# Design review: a nanobody against a Betaproteobacteria copper-binding protein

Target sequence: MEMKGVGADKKSEAQSHKGIGTVKKIDPASGKVTIAHGPIATMKWPAMNMTFTVKDKALLGKFSQDKKVEFEFVEQGSDYLITSVK

Starting nanobody (VHH): QVQLVETGGGLVQAGGSLRLSCATSGFTFTNPIMGWYRQAPGKERELVASIINGVYARYADSVKGRFTISRDNAKNTISLEMNSLKPDDTAVYYCNIKDLDSSADGNWGQGTQVTVSS

In silico complex, binder last:
Amino acid sequence: MEMKGVGADKKSEAQSHKGIGTVKKIDPASGKVTIAHGPIATMKWPAMNMTFTVKDKALLGKFSQDKKVEFEFVEQGSDYLITSVK
Amino acid sequence: QVQLVETGGGLVQAGGSLRLSCATSGFTFTNPIMGWYRQAPGKERELVASIINGVYARYADSVKGRFTISRDNAKNTISLEMNSLKPDDTAVYYCNIKDLDSSADGNWGQGTQVTVSS
């Protein structure tokens, strides 16, 4: 029996969550993007506006006002960090 | 200005219960998320429970079925009912409030110590 889960650490990467929504506000100075997103079941979030952090300037450049986006994020402390966007 | 004050911590034996309260004041957030986080010595602060609109509660896997978060809007308080406490629940517990619609950082209380003896 060879089980990767026996005594092994779960990977250190935070669980990724997926969302779909429309960009409502971008603050380039703080790296914050507010998105009106649909429900996100893995977070038990209803449809709502939510402000996310984008640390990567290249990734931040993919957001624009009123653009519909599909995005992924992770929870870090009390922050929600976007890790990808389409 | 936002003020958060945690109360209700203390020393309790394993299997026991505590109820934490967080008095909140000075906020005008239109869409707040409120939550409880904890930090044990040498560990990073982690989410315990959060609640949106007093209704949409989420829990860390380690506390599901044992802890309950609730919000009393009339009294501007959030509470964490902790049952079946374990030594691993020992930590400083902090409440946090953040406006989901703004770039403003969240607000933290001073913390209350919870110690669970075996």
């Amino acid at each position: 029996m060879e089980m990767k889960g026996v005594g092994a650490d779960k990977k250190s990467e935070a669980q990724s969550h997926k969302g779909i929504g429309t960009v409502k506000k971008i603050d380039p100075a703080s790296g914050k993007v507010t998105i009106a997103h649909g429900p996100i079941a893995t977070m038990k979030w209803p449809a709502m506006n939510m402000t996310f952090t984008v640390k990567d300037k290249a990734l931040l450049g993919k957001f624009s006002q009123d653009k519909k986006v599909e995005f992924e994020f992770v929870e870090q402390g009390s922050d929600y960090l976007i890790t990808s966007v389409k | 200005q936002v003020q958060l004050v945690e109360t209700g911590g203390g020393l309790v034996q394993a299997g026991g219960s505590l109820r934490l309260s967080c008095a909140t004041s000075g906020f005008t957030f239109t869409n707040p998320i409120m939550g409880w986080y904890r930090q044990a010595p040498g560990k990073e602060r982690e989410l315990v429970a959060s609640i949106i609109n007093g209704v949409y509660a989420r829990y860390a896997d380690s506390v599901k079925g044992r802890f309950t978060i609730s919000r009393d809007n009339a009294k501007n308080t959030i509470s964490l009912e902790m049952n079946s406490l374990k030594p691993d629940d020992t930590a400083v517990y902090y409440c946090n409030i953040k406006d989901l619609d703004s770039s403003a950082d969240g607000n933290w209380g001073q913390g209350t110590q919870v110690t669970v003896s075996s």

The site on the copper-binding protein included strand residues K32, M48 to T51, E75, D79 and Y80, helical M43, and loop residues W45, P46 and S78. Both chains are numbered sequentially, without an antibody numbering scheme. All structures and binding effects here were computed, and none is an experimental finding.

In the starting design, the binder's CDR2 covered target M43, W45, P46 and M48 and formed a salt bridge with E75. CDR3 ran along target M50 and T51 and reached K32 and D79, while framework Y37 and W108 rested against target S78. Every swap below was made in the binder and judged against the baseline, the best design up to that point.

## 1. I33K

Per the model, I33K probably impaired recognition of the target. In CDR1, I33 had only grazed target Y80. The lysine mutant could not be placed reliably, so contacts did not explain the decline. The starting design remained the baseline.

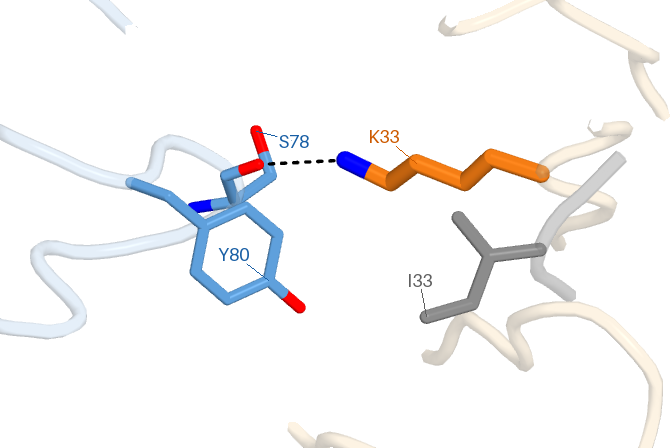
I33K near target S78 and Y80, with the old side chain gray, the new one orange and target residues blue. Here and below, any dashes link polar atoms that lie close in one sampled model; the discussion ignores those that don't recur across predictions.

## 2. Y56V, S102T, S103L

Y56V with S102T and S103L was likely a setback. Y56 in CDR2 had lain against target P46, while in CDR3 the S102 backbone had hydrogen-bonded to target T51 and S103 had touched target K32. No dependable pose emerged. Valine may have been a poor substitute for a ring against proline, but no swap was isolated.

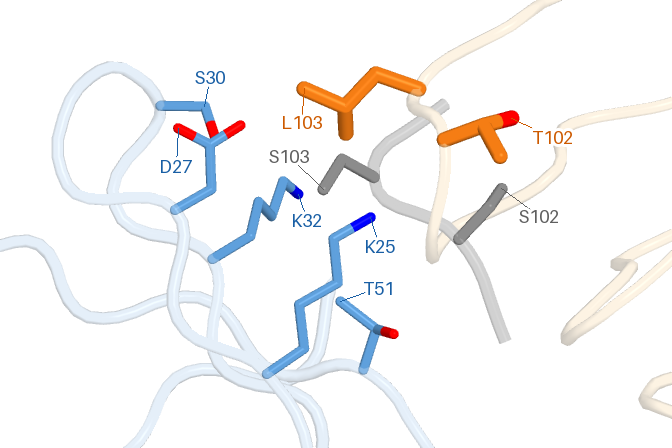
S103L and S102T near target K25, D27, K32 and T51.

## 3. D101G, S103D

In the D101G/S103D mutant, the predicted interaction with the target was weakened. D101 had only brushed target T34, N49 and T51. An aspartate at 103 might seem suited to target K32, but the acidic target D27 was also nearby, and glycine could have loosened CDR3. With the pose uncertain, both explanations remained guesses.

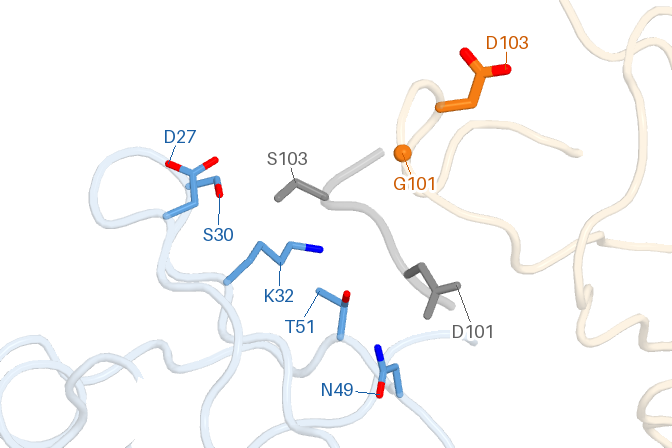
S103D and D101G in superimposed designs, near target D27, K32, N49 and T51.

## 4. S103N

The computed verdict on S103N was strongly beneficial. Where serine had simply touched target K32, asparagine hydrogen-bonded to target T53, D79 and the T51 backbone, lay against T51, and bonded to K32 through its own backbone. Its longer amide, both donor and acceptor, plausibly suited this polar patch.

Elsewhere, binder R58 gained contact with target K44 and L100 with target Y80, and a backbone bond to target T51 passed from S102 to D101. This mutant became the baseline.

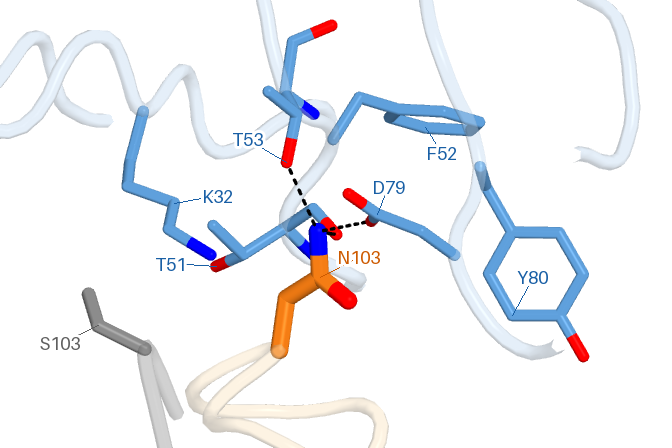
S103N in superimposed designs, near target K32, T51, T53 and D79.

## 5. I33K, V55R, N103A

I33K, V55R and N103A were introduced together, and predicted binding fell sharply. I33 had lightly touched target W45 and Y80, and V55 in CDR2 had no consistent partner. Alanine could not make the side-chain hydrogen bonds of N103, but without a reliable pose the loss could not be assigned to any one swap. The baseline stood.

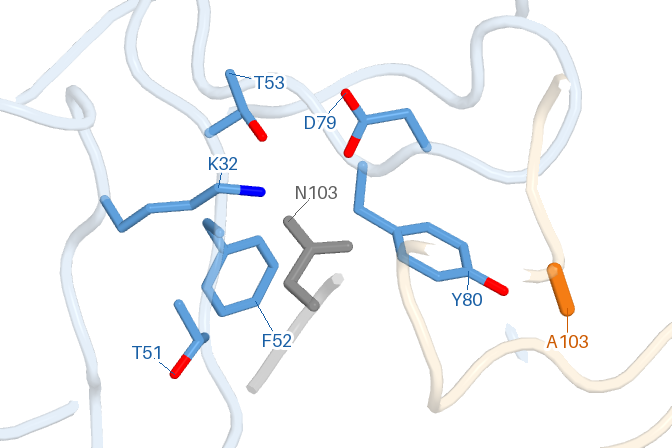
N103A in superimposed designs, near target K32, T51, T53 and D79.

## 6. P32Y, I33K, N103A

Per the model, P32Y with I33K and N103A probably enhanced recognition, and this mutant became the baseline. K33 hydrogen-bonded to target Y80 and the S78 backbone, a job isoleucine could not do. A103 gave up the amide's bonds but nestled against target D27 and K32, keeping the backbone bond to K32.

Binder D101 gained hydrogen bonds to target K25 and N49. L100 gained a backbone bond to target T51 but drew away from M48 and Y80, and R58 left target K44.

Neither proline nor tyrosine at binder position 32 made lasting target contact. Yet this mutant differed from mutant 5 only in carrying P32Y instead of V55R. Tyrosine may have helped shape CDR1, arginine may have been disruptive, or both.

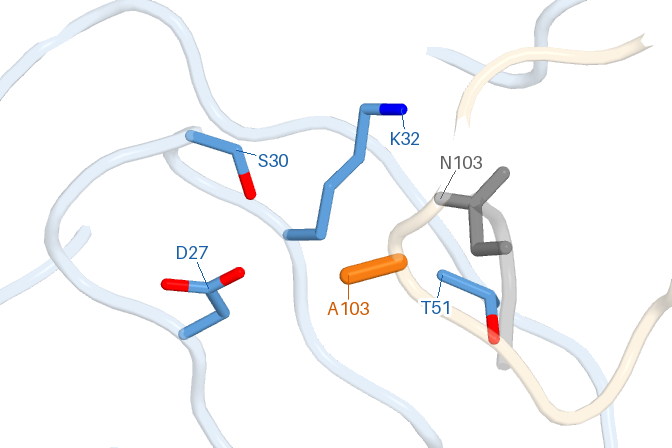
N103A in superimposed designs, near target D27, S30, K32 and T51.

## 7. R58G, L100M, S102A

R58G with L100M and S102A was likely a major setback, and the binder adopted a different pose. R58 had lain against target M43 and paired with E75, whereas glycine merely skimmed target M3 and K4. M100 touched target M48 and M50 but lacked the backbone bonds L100 had made to T51, and A102 lost its bond to T51 too. Since both replacements retained the same backbone groups, those losses probably reflected the shifted pose.

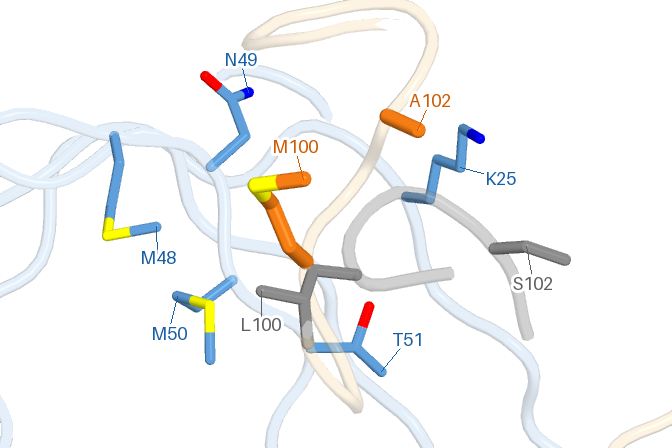
L100M and S102A near target M48, M50 and T51.

## 8. K98Q, S102N

In the K98Q/S102N mutant, the modelled interaction was greatly weakened, with no trustworthy pose. K98 in CDR3 had formed a salt bridge with target D79 and a hydrogen bond to the S78 backbone. Neutral glutamine could not replace that charge pair, a plausible cause, although S102N also altered a residue whose backbone had held target T51.

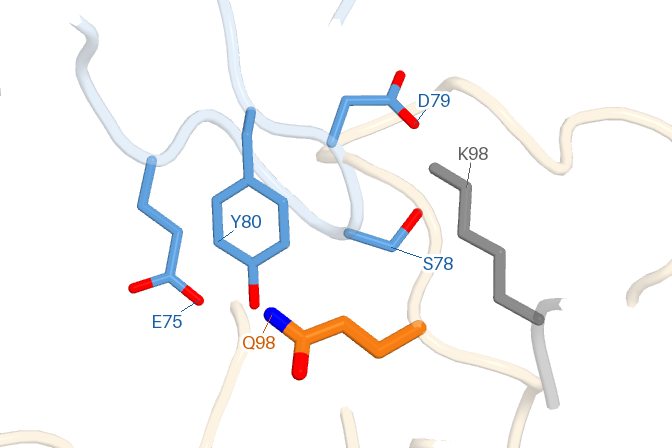
K98Q in superimposed designs, near target E75, S78, D79 and Y80.

## 9. R58L, L100D, D105E

The computed verdict on R58L, L100D and D105E together was strongly detrimental, and the binder's placement was unresolved. Leucine removed the charge that R58 had offered target E75. Aspartate introduced a charge where L100 had covered nonpolar target M50. Both looked more costly than lengthening D105, which had only grazed target K32, but their effects were not separated.

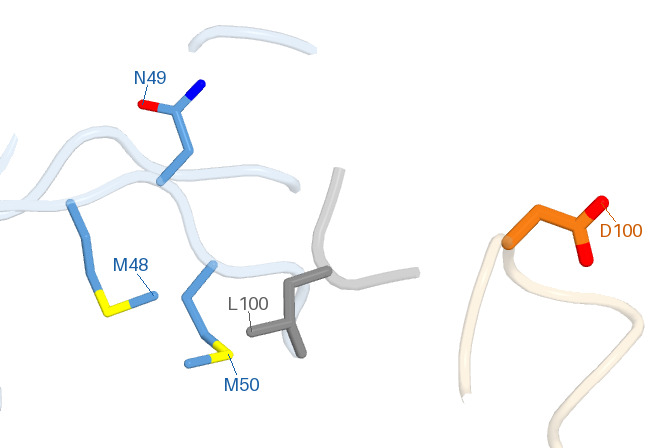
L100D in superimposed designs, near target M48, N49 and M50.

## 10. I52Y, Y56N, D101S

I52Y, Y56N and D101S were combined, and expected binding dropped steeply. I52 and Y56 had met target W45 and P46 with nonpolar surfaces, while D101 had hydrogen-bonded to target K25 and N49. No convincing pose remained. Tyrosine may have crowded W45, asparagine may have covered P46 poorly, or serine may have fallen short of N49.

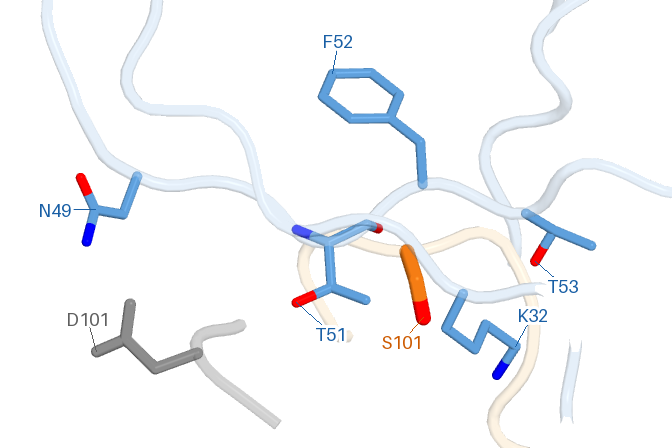
D101S in superimposed designs, near target K32, N49 and T51.

## 11. N31R

Per the model, N31R probably impaired recognition severely. N31 in CDR1 had hydrogen-bonded to the backbone of target N49, and the mutant had no well-defined pose. This swap stood alone, so the cost belonged to position 31. Arginine can also donate hydrogen bonds, but its length or charge presumably did not suit this spot.

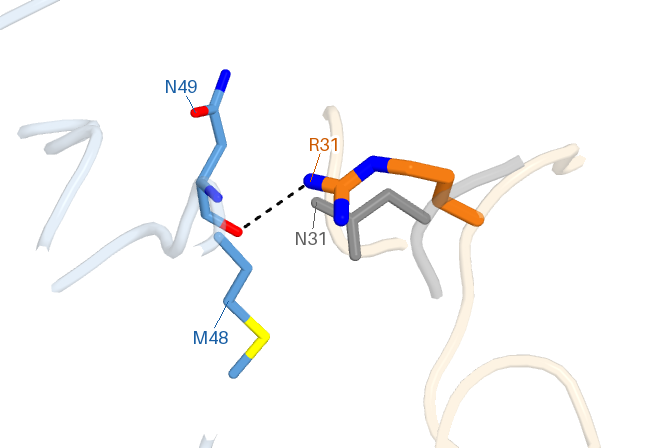
N31R beside target M48 and N49.

## 12. M34E, A57K

M34E with A57K was likely an improvement, and both were carried into the new baseline. Neither position 34 in CDR1 nor position 57 in CDR2 held a persistent target contact, before or after. The contacts therefore did not explain the gain. An indirect effect on the neighboring K33, Y56 or R58 was conceivable, but neither swap was tried alone.

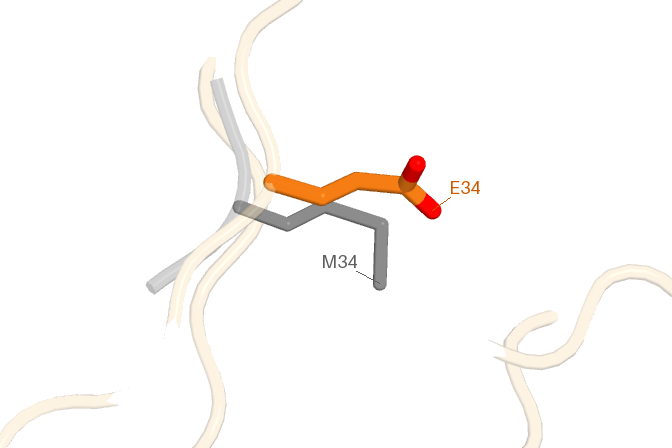
M34E, with no target residue close enough to be drawn.

## 13. D105P

In the D105P mutant, the predicted interaction was essentially preserved. In this baseline, D105 had formed a salt bridge with target K32. Proline lost it, and the backbone bond from A103 to K32 disappeared as well. These links seemed dispensable, or proline's rigidity offset their loss. The baseline kept D105.

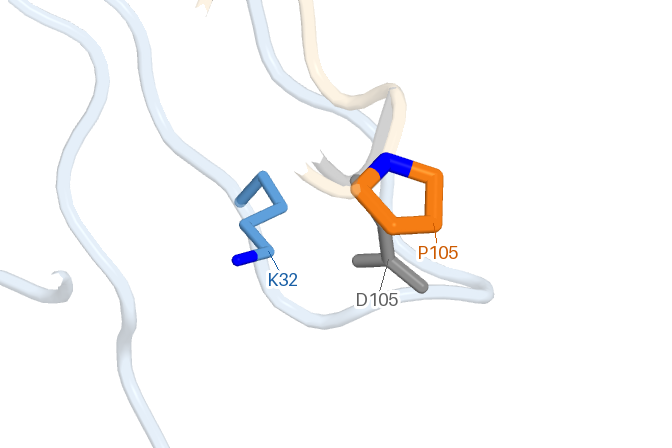
D105P beside target K32.

## 14. A104K

The computed verdict on A104K was inconsequential. Neither alanine nor lysine engaged the target consistently from this CDR3 position. The side chain probably faced solvent, where extra length and charge were easily accommodated. The swap was not kept.

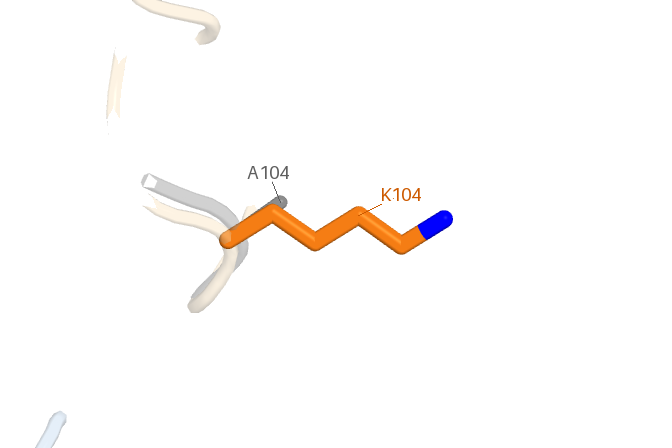
A104K, with no target residue close enough to be drawn.

## 15. Y56V, K98N

Y56V and K98N were made together, and predicted binding declined heavily, leaving no credible pose. The pair removed both the ring against target P46 and the charge facing target D79. Asparagine also offered less reach toward the target S78 backbone. The result echoed mutants 2 and 8 without showing which loss mattered more.

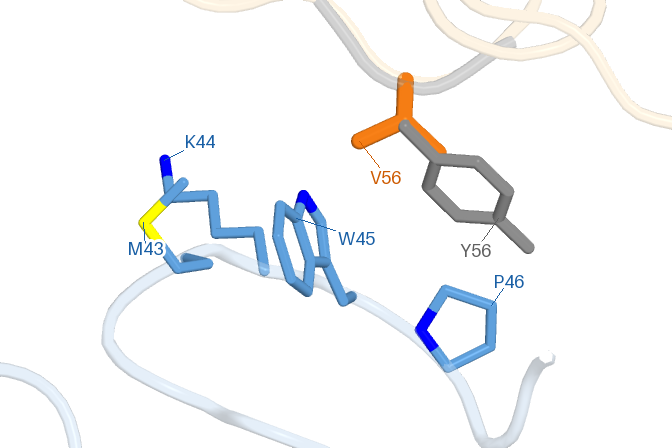
Y56V in superimposed designs, near target M43, K44, W45 and P46.

## 16. K33V

Per the model, K33V probably impaired recognition markedly. K33 had lain along target Y80 and hydrogen-bonded to it and to the S78 backbone, whereas valine hardly reached Y80. Binder K98 lost its own bond to S78 and sat near the like charge of target K32. D101 lost its bond to target N49, while I52 gained contact with target M48.

Lysine thus appeared to help organize this interface. Its poor showing in mutant 1 suggested that it needed the right surrounding sequence to do so.

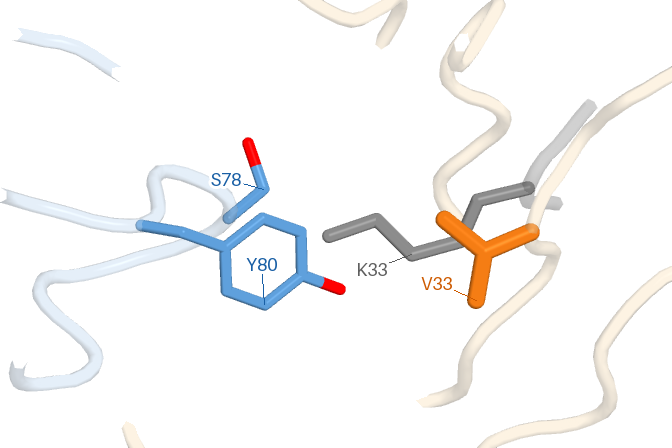
K33V beside target S78 and Y80.

## 17. I52K, Y56K

I52K with Y56K was likely a serious setback. Lysines replaced the side chains that had rested on target W45 and P46, and the model could not settle on a pose. Adding positive charge to this largely nonpolar patch, close to target K44, was plausibly unfavorable.

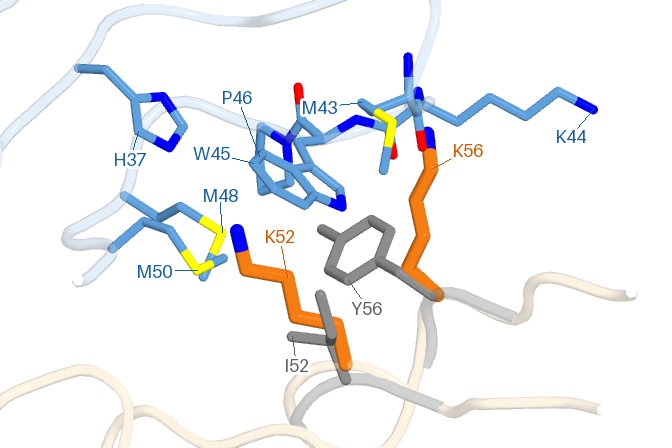
I52K and Y56K in superimposed designs, near target K44, W45, P46 and M48.

## 18. K33G, Y56T, D101K

In the K33G/Y56T/D101K mutant, the modelled interaction was far weaker and the pose uncertain. Glycine removed the side chain that had reached target S78 and Y80, threonine offered less surface to target P46, and lysine reversed the charge of the residue bonded to target N49. Mutant 16 suggested that losing K33 might have been damaging enough by itself.

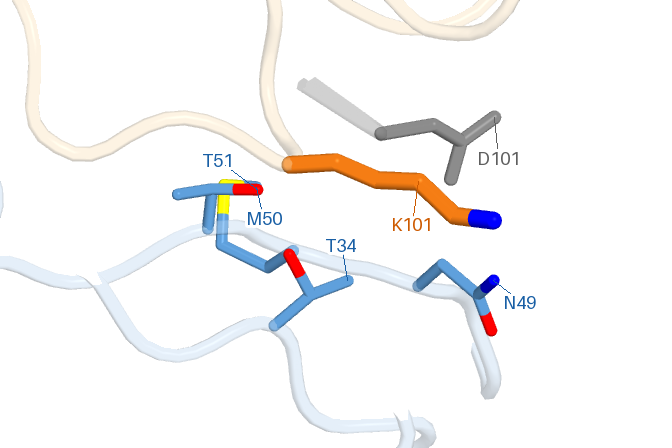
D101K in superimposed designs, near target T34, N49, M50 and T51.

## The best design and what the target wants

The best design was mutant 12, carrying P32Y, I33K, M34E, A57K and S103A relative to the start. It was predicted to bind far better than the starting nanobody, with a confidently modelled interface.

Final sequence: QVQLVETGGGLVQAGGSLRLSCATSGFTFTNYKEGWYRQAPGKERELVASIINGVYKRYADSVKGRFTISRDNAKNTISLEMNSLKPDDTAVYYCNIKDLDSAADGNWGQGTQVTVSS

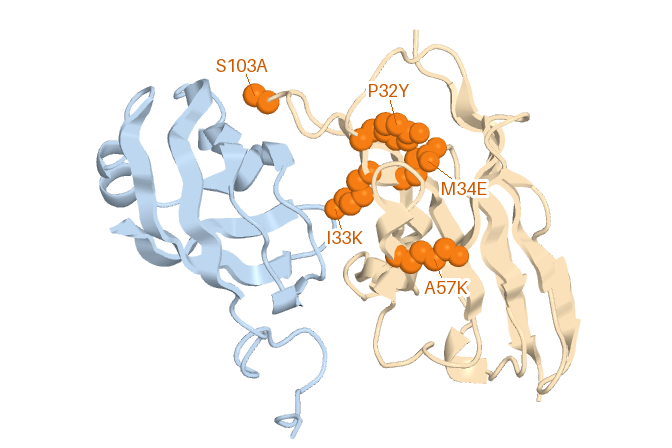
The final complex, with the target pale blue, the binder pale orange and side chains that differ from the start as orange spheres.

The clearest preferences in the predictions came from single swaps in CDR1. They favored asparagine over arginine at binder position 31, against the target N49 backbone. In the final sequence, they favored lysine over valine at 33, where a long hydrogen-bond donor reached target S78 and Y80.

Combined swaps gave less direct support for the other anchors. The predictions favored keeping positive K98 and R58 opposite target D79 and E75, nonpolar I52 against target W45, and aromatic Y56 against target P46. They also favored L100 over target M50, D101 beside target N49, and a CDR3 backbone positioned to bond with target T51. Framework Y37 and W108 flanked target S78 but were never varied.

Binder position 103 did well as asparagine with a hydrogen-bond network or, alongside CDR1 changes, as a compact alanine. Positions 104 and 105 each tolerated the swap tried. Overall, the predictions favored avoiding charge against the target's nonpolar patches, loss of the charges facing E75 and D79, and smaller replacements for K33 or Y56.